Editing an antibody Fv against a MoaD/ThiS family protein

The target, a MoaD/ThiS family protein from Anaerolinea thermolimosa: MRNWDEARSLTGLSCLITMVSIMEINLYATLRSLVGQKKLELAWQPDLTLRGLLTRLTESYPSLQGKILDGDGSIVSHVRVFVNGRDAVFLPEGLDAQIAPGDKIDIFPPIGGGE

The starting Fv: VH: QVQLVQSGAEVKKPGSSVKVSCKASGGSSDRLGISWVRQAPGQGLEWMGWIIISLGIINYAQKFQGRVIITADESSNTAYMELNSLKSEDTAVYYCAKQLDPDDDDDDFSWYVVLLIWGQGTMVTVSS VL: DIVLTQTPLSLPVSLGDQASISCRSSQSLLLSDGNNSLHWYLQKPGQSPKLLIYKASSRASGVPDRFSGSGSGTDFTLKISRVEAEDLGVYFCSQVSLDYHFTFGAGTKLELK

In silico complex, binder last:
């Protein structure tokens, strides 16, 4: 559950401060081996979309190039991206979904390590 | 050893909803993947979706996307399956089953392989 | 979108017979790690399904060696060398797709002639 928006909407002026929050992105299986860690961190920014987040992730961690997003900016076949436990494919706005600072992102490679 | 115990049989009217519980007890898995599978009388098995209780990650079968809501309560190790807008063809036994890999060398990845441990099933009858 | 086709749908046998059940997949089930994501379950009347064979050919714990699984890619077979009364029931093949979806074959009922 996002705690950010209720505090901001009640006070107006005090909500003008840009939130500087670190997003937690969890990797599983062979994706962990590619980057050497289970969790990745990226700074949240206003108007961040799921596409923007995944793009920055692959830019910040070159070993993920071609492993999460393909050349046309779609999620690689059989890679699963979950936002707050929900498959991104079924979000109403898909990859254009807005990402809040507290959203939990989990990324799974294809079964068997891919290919 | 994990044991899965489901809530009791239910009789429902068309258009209503049903929520079946599946409580996991025993064992010491820190990641518990639970699938829901249904079986209409005299018919085959139909996978509905799964949840990883400790992580809140949910994966739905395409057929049930939008009609089924799978949730969990981590503190009680209980998964729930709610099916909305019931029709007579939803009459079935609903099973929960624990996912794992019997060769379990990688707990993050291997638990998705088979449905090893099954609950006793919950009969849901939809009749007017 | 993977479809599993089981044949036959009904298999009448006498006790002691050899039995063979086929499962064909619409797509290859061979994973990059060399395993096939194809599994077999037995459901006896009034019971929940139980795992019999996993990864095409590995027997689950407690499964007698008269059960064997074989095949790779798209064509798989379950064999029972000598059918016993406790083997009667419905056999399902099952797969887990690359994106973590399960599907089942329609089932093969093993029954006495």
């Amino acid at each position: 559950m996002r705690n950010w928006d209720e505090a901001r909407s009640l006070t107006g002026l005090s909500c003008l401060i840009t939130m500087v929050s670190i997003m937690e992105i969890n990797l599983y299986a062979t994706l962990r081996s590619l980057v050497g860690q289970k969790k990745l961190e990226l700074a949240w920014q206003p108007d961040l979309t799921l596409r923007g987040l995944l793009t920055r992730l692959t830019e910040s961690y070159p070993s993920l190039q071609g492993k999460i997003l393909d050349g046309d900016g779609s999620i690689v076949s059989h890679v699963r991206v979950f936002v707050n436990g929900r498959d991104a494919v079924f979000l109403p706005e898909g990859l254009d979904a807005q990402i809040a600072p507290g959203d939990k992102i989990d990324i799974f490679p294809p079964i068997g390590g891919g290919e | 050893q994990v044991q899965l115990v489901q809530s009791g049989a239910e009789v429902k009217k068309p258009g209503s909803s049903v929520k079946v519980s599946c409580k996991a007890s025993g064992g010491s898995s820190d990641r518990l993947g639970i699938s829901w599978v249904r079986q209409a009388p005299g018919q085959g098995l139909e996978w509905m979706g799964w949840i990883i209780i400790s992580l809140g990650i949910i994966n739905y079968a395409q057929k049930f996307q939008g009609r089924v809501i799978i949730t969990a309560d981590e503190s009680s190790n209980t998964a729930y399956m709610e099916l909305n807008s019931l029709k007579s063809e939803d009459t079935a036994v609903y099973y929960c089953a624990k996912q794992l890999d019997p060769d379990d060398d990688d707990d993050d990845f291997s638990w998705y392989v088979v449905l090893l441990i099954w609950g006793q099933g919950t009969m849901v009858t939809v009749s007017s | 979108d993977i479809v599993l086709t089981q044949t036959p749908l009904s298999l009448p046998v006498s006790l002691g017979d050899q039995a063979s059940i086929s499962c064909r997949s619409s797509q290859s089930l061979l994973l990059s790690d060399g395993n096939n994501s194809l599994h077999w379950y037995l459901q006896k009347p009034g019971q929940s399904p139980k795992l019999l064979i996993y990864k095409a050919s590995s027997r689950a714990s407690g499964v007698p060696d008269r059960f064997s699984g074989s095949g790779s890619g798209t064509d798989f077979t379950l064999k029972i060398s000598r059918v016993e009364a406790e083997d009667l029931g419905v056999y399902f093949c099952s797969q887990v797709s690359l994106d973590y979806h399960f599907t089942f074959g329609a089932g093969t009922k093993l029954e006495l002639k």

The site comprised a strand surface (Tyr28, Arg80, Phe82, Asp106, Phe108), nearby loops and helices, and the glycine-rich tail following Pro109, Pro110 and Ile111. VH lay mainly against the strands and VL mainly along the tail. Binder residues are marked VH or VL and numbered sequentially along each chain; other residues are the target's. All structures and binding changes were computed, and none was confirmed by measurement. Each round edited the template, the best design so far.

Round 1. With valine in place of VH Ile57, predicted binding appeared enhanced. Isoleucine in this CDR-H2 position had packed against target Phe82, Asp106 and Phe108; valine kept the first two. Being one carbon shorter, it may have fitted the strand surface more comfortably. The edit entered the template.

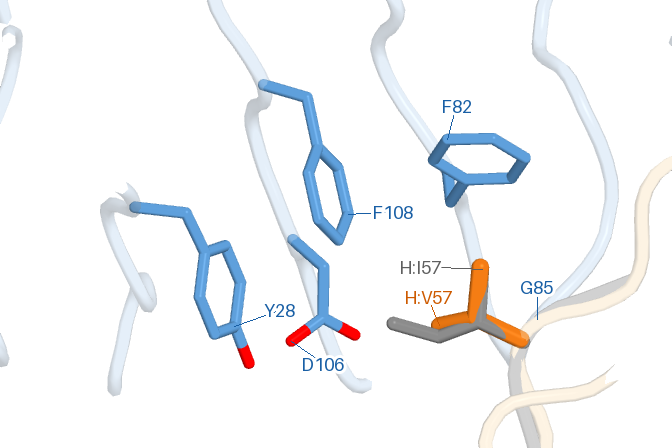
Valine in place of VH Ile57 near target Phe82, Asp106 and Phe108, with the old side chain gray, the new one orange and target residues blue. Here and below, any dashes link polar atoms that lie close in one sampled model; the description keeps to bonds found in a majority of the models.

Round 2. After glutamate in place of VL Ser32, glycine in place of VL Leu98 and lysine in place of VL Tyr100, the binder was expected to bind far more loosely. No reliable pose emerged. In the template, VL Ser32 had hydrogen-bonded to the tail, VL Leu98 had lain against target His78 and Pro110, and VL Tyr100 had touched Phe108 and Ile111. Lost packing or the new charges could have been responsible.

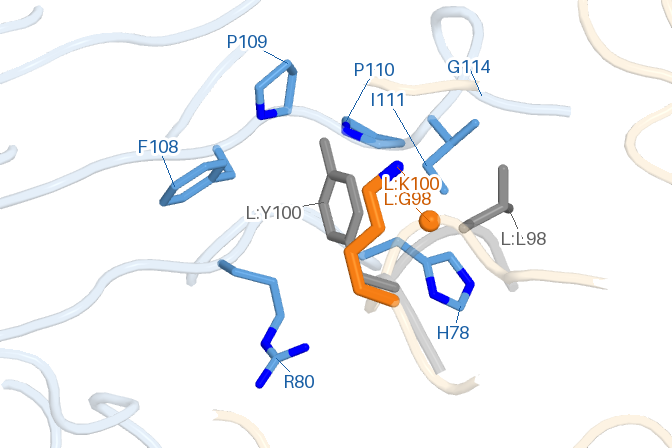
Glycine at VL 98 and lysine at VL 100, overlaid on the earlier pose near target His78, Phe108 and Ile111.

Round 3. The predicted affinity conferred by asparagine in place of VH Trp111, phenylalanine in place of VL Val96 and histidine in place of VL Tyr100 trailed the template's by far. All three original residues had touched target Ile111, and the variant could not be placed with confidence. The edits may have disrupted that hydrophobic cluster, though none could be singled out.

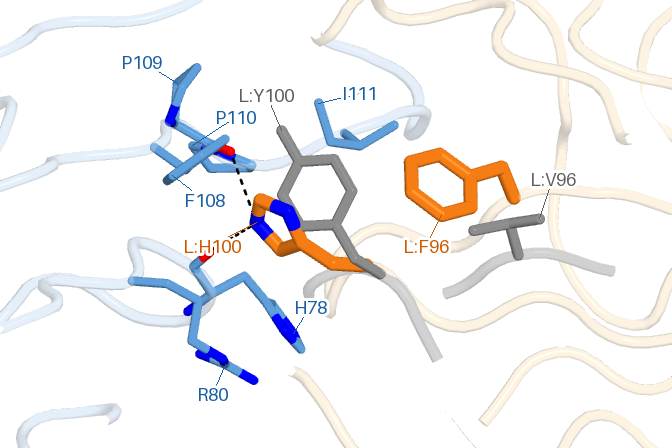
Histidine at VL 100 and phenylalanine at VL 96 near target Phe108, Pro110 and Ile111.

Round 4. Introduced into the binder, valine in place of VH Ser110 left predicted affinity about the same. Neither side chain at this CDR-H3 position made a lasting target contact, which probably explained the indifference. Nearby, VH Asp108 stopped packing against target Arg32. The template was retained.

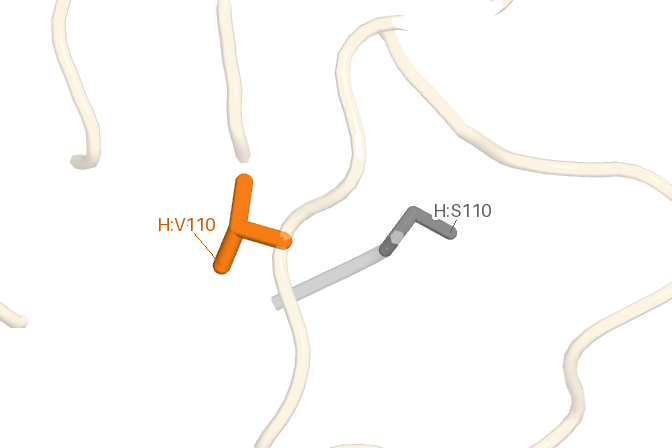
Valine in place of VH Ser110, with no target residue near enough to draw.

Round 5. A variant with tyrosine in place of VH Phe109, isoleucine in place of VL Leu31, and asparagine in place of both VL Asp99 and VL Tyr100 performed far worse than the template in prediction. Its pose was uncertain. The original residues had contacted target His78, Arg80, Phe108 and Ile111, so the edits may have cost both aromatic packing and a favorable negative charge near Arg80.

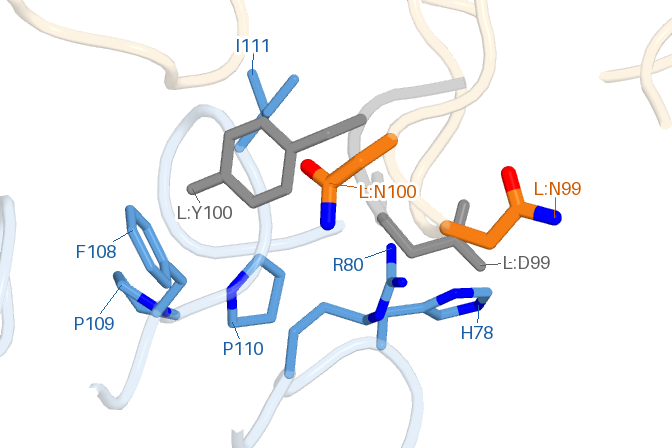
Asparagines at VL 99 and VL 100, overlaid on the earlier pose near target His78, Arg80 and Phe108.

Round 6. Arginine in place of VH Ile58, methionine in place of VL Leu98 and tyrosine in place of VL His101 were together predicted to enhance affinity. Arginine kept the main-chain bond to target Gly85 and added hydrogen bonds to the Asn84 and Gly85 backbone. Tyrosine packed against Arg80, which histidine had only grazed. Methionine preserved contacts with His78, Pro110 and Ile111 but released the tail's tip. The new contacts plausibly outweighed the losses, and all three edits were carried forward.

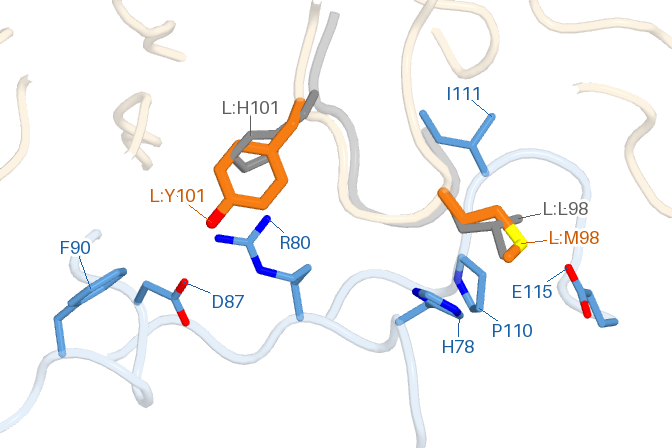
Methionine at VL 98 and tyrosine at VL 101 near target His78, Arg80 and Pro110.

Round 7. In the presence of asparagine in place of VH Gly56, valine in place of VH Trp111, tyrosine in place of VL Ser32 and threonine in place of VL Asn35, modelled binding appeared enhanced. Tyrosine traded serine's hydrogen bonds for packing along target Gly113, Gly114 and Glu115; glycines leave the backbone exposed for a flat ring to cover. Valine gave up tryptophan's contact with Phe108, asparagine only brushed the target, and VL 35 made no lasting contact. Credit could not be divided, and all four joined the template.

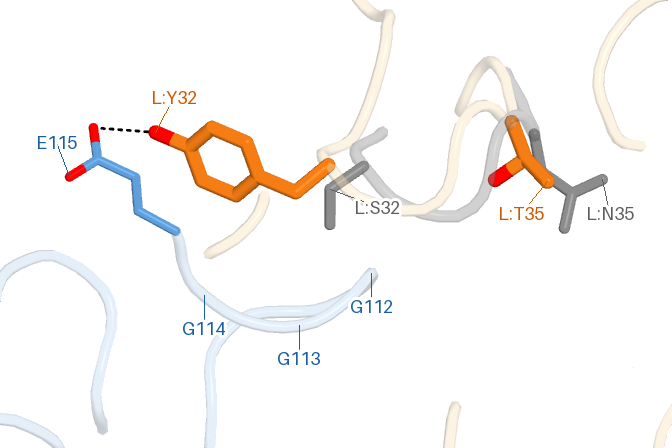
Tyrosine at VL 32 and threonine at VL 35, shown with target Gly112 to Glu115.

Round 8. After tryptophan in place of VL Met98, the binder was expected to bind far more loosely. The contact with target His78 and the main-chain bond to Ile111 survived, but packing on Pro110 was lost. The rigid double ring was probably too bulky for a space that had accepted leucine and methionine.

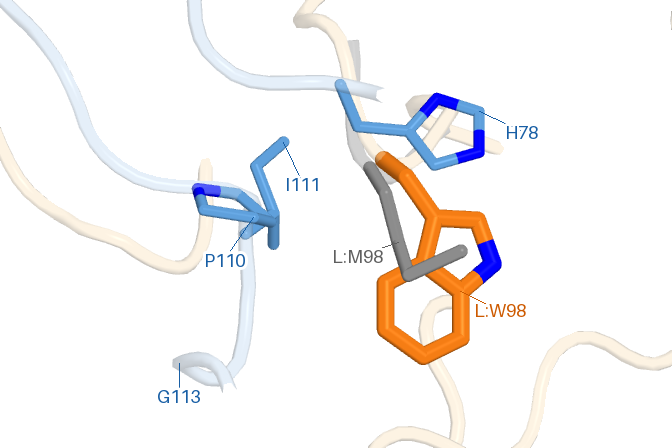
Tryptophan in place of VL Met98 near target His78, Pro110 and Ile111.

Round 9. The computed affinity conferred by threonine in place of VH Ser110, histidine in place of VL Tyr32 and leucine in place of VL Tyr100 fell far below the template's. No dependable pose was found. Since VH 110 had tolerated valine, suspicion fell on losing the tyrosines, one against the tail and the other against target Arg80, Phe108 and Ile111.

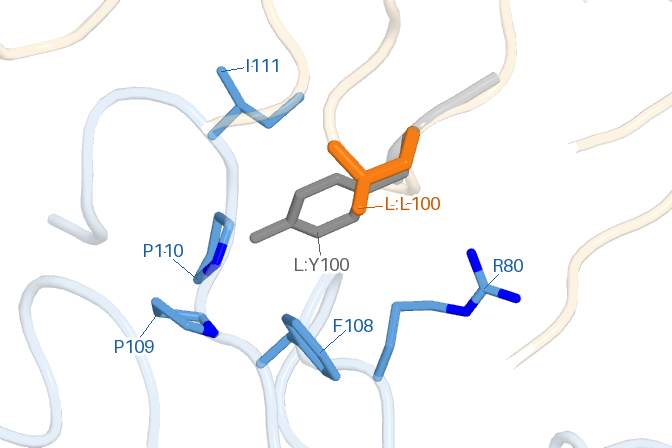
Leucine at VL 100, overlaid on the earlier pose near target Arg80, Phe108 and Ile111.

Round 10. Introduced together, threonine in place of VH Trp50, lysine in place of VH Asn56, aspartate in place of VL Ser97 and leucine in place of VL Tyr100 severely compromised predicted affinity. The pose was again unresolved. The first three positions had made only glancing contact, making VL Tyr100 the likeliest cause, although the others might have supported the loops.

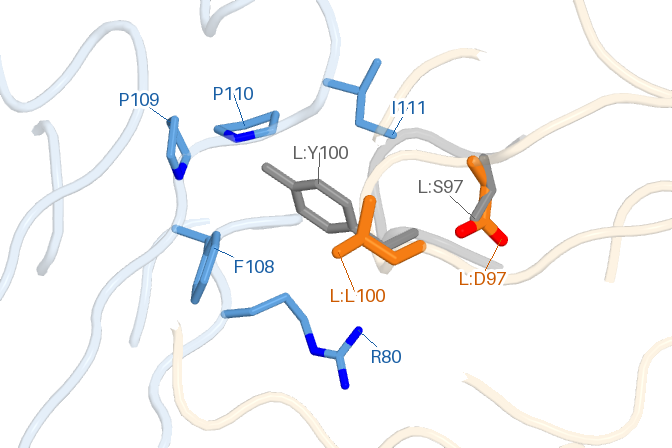
Leucine at VL 100 and aspartate at VL 97, overlaid on the earlier pose near target Phe108 and Ile111.

Round 11. The variant with serine in place of VH Leu55, lysine in place of VL Tyr32 and alanine in place of VL Met98 performed on par with the template in prediction. Serine swapped packing on target Tyr28 for a hydrogen bond. Lysine still lay along the tail and added main-chain bonds to Gly112 and Gly114. Alanine lost Pro110 but kept His78 and the bond to Ile111, suggesting that bulk, more than the lost contact, had hurt tryptophan. The template stayed unchanged.

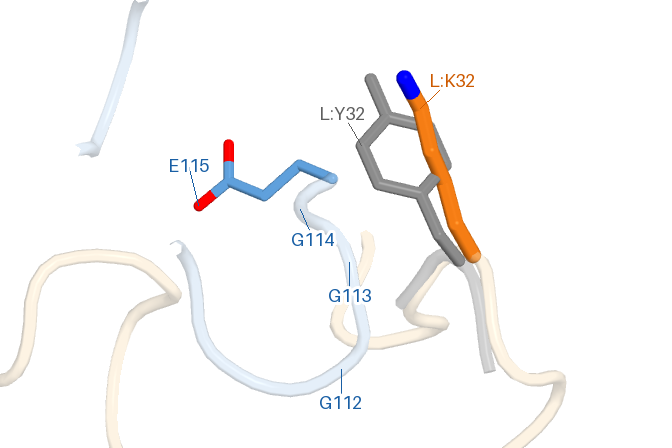
Lysine in place of VL Tyr32 beside target Gly112 to Glu115.

Round 12. Glycine in place of VH Asn56, isoleucine in place of VH Val57 and phenylalanine in place of VL Ser97 were together predicted to reduce affinity sharply. Contacts at these positions hardly changed, with valine and isoleucine now both reaching target Phe108. Elsewhere, VL Tyr32 lost Gly113 and VL Val96 lost Ile111. An indirect disturbance of the tail was possible, but the contacts did not identify the cause.

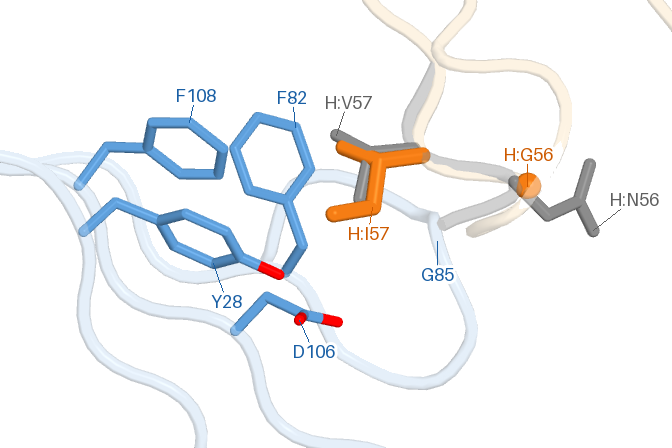
Isoleucine at VH 57 and glycine at VH 56 near target Phe82, Gly85 and Asp106.

Round 13. With isoleucine in place of VL Tyr100, predicted binding appeared greatly diminished. Tyrosine had packed against target Arg80, Phe108 and Ile111 and hydrogen-bonded to the Pro109 backbone. Isoleucine touched only Ala29, in a different binding pose. This lone edit suggested that hydrophobicity could not replace the ring and hydroxyl, consistent with every earlier substitution here.

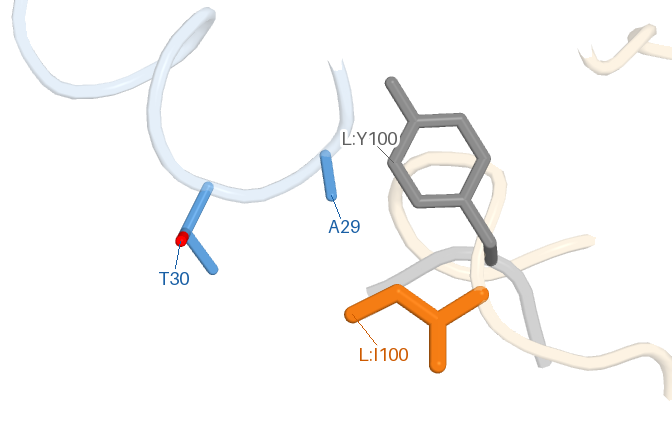
Isoleucine in place of VL Tyr100 near target Ala29 and Thr30, with the old binder overlaid on the new pose.

Round 14. After isoleucine in place of VH Arg58, serine in place of both VL Tyr32 and VL Val96, and arginine in place of VL Tyr101, the binder was expected to bind far more loosely. Isoleucine kept only the main-chain bond to target Gly85, and the serines scarcely reached the tail. The new arginine put a positive charge beside Arg80. Lost packing and repulsion may both have contributed.

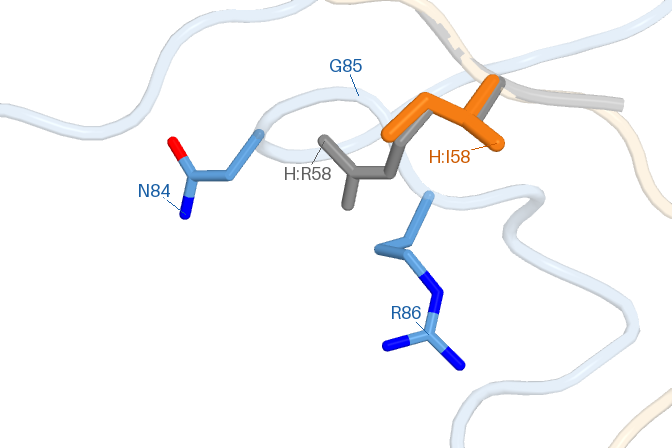
Isoleucine in place of VH Arg58 near target Asn84, Gly85 and Arg86.

The best design came from round 7 and was predicted to bind far better than the start, with a confidently modelled interface. It carried VH Asn56, Val57, Arg58 and Val111, and VL Tyr32, Thr35, Met98 and Tyr101.

Its sequence: VH: QVQLVQSGAEVKKPGSSVKVSCKASGGSSDRLGISWVRQAPGQGLEWMGWIIISLNVRNYAQKFQGRVIITADESSNTAYMELNSLKSEDTAVYYCAKQLDPDDDDDDFSVYVVLLIWGQGTMVTVSS VL: DIVLTQTPLSLPVSLGDQASISCRSSQSLLLYDGTNSLHWYLQKPGQSPKLLIYKASSRASGVPDRFSGSGSGTDFTLKISRVEAEDLGVYFCSQVSMDYYFTFGAGTKLELK

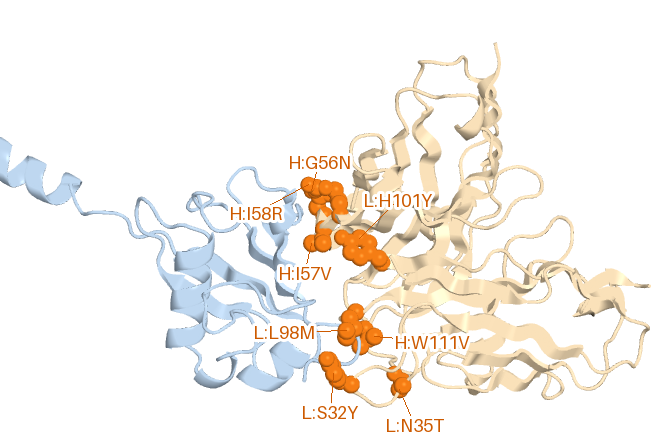
The final complex, with the target pale blue, the binder pale orange and side chains that differ from the start as orange spheres.

The predictions most clearly favored tyrosine at VL 100, packing against target Arg80, Phe108 and Ile111 while bonding to the Pro109 backbone. They also favored a compact valine at VH 57 and a small or flexible residue at VL 98, whose main chain bonded to Ile111. Evidence from combined edits supported tyrosine or lysine at VL 32 along the tail, arginine at VH 58 by Gly85, and tyrosine at VL 101 against Arg80. They argued against replacing VL Tyr100 or putting tryptophan at VL 98 and, less certainly, against shrinking VL Val96 or placing a positive charge beside Arg80.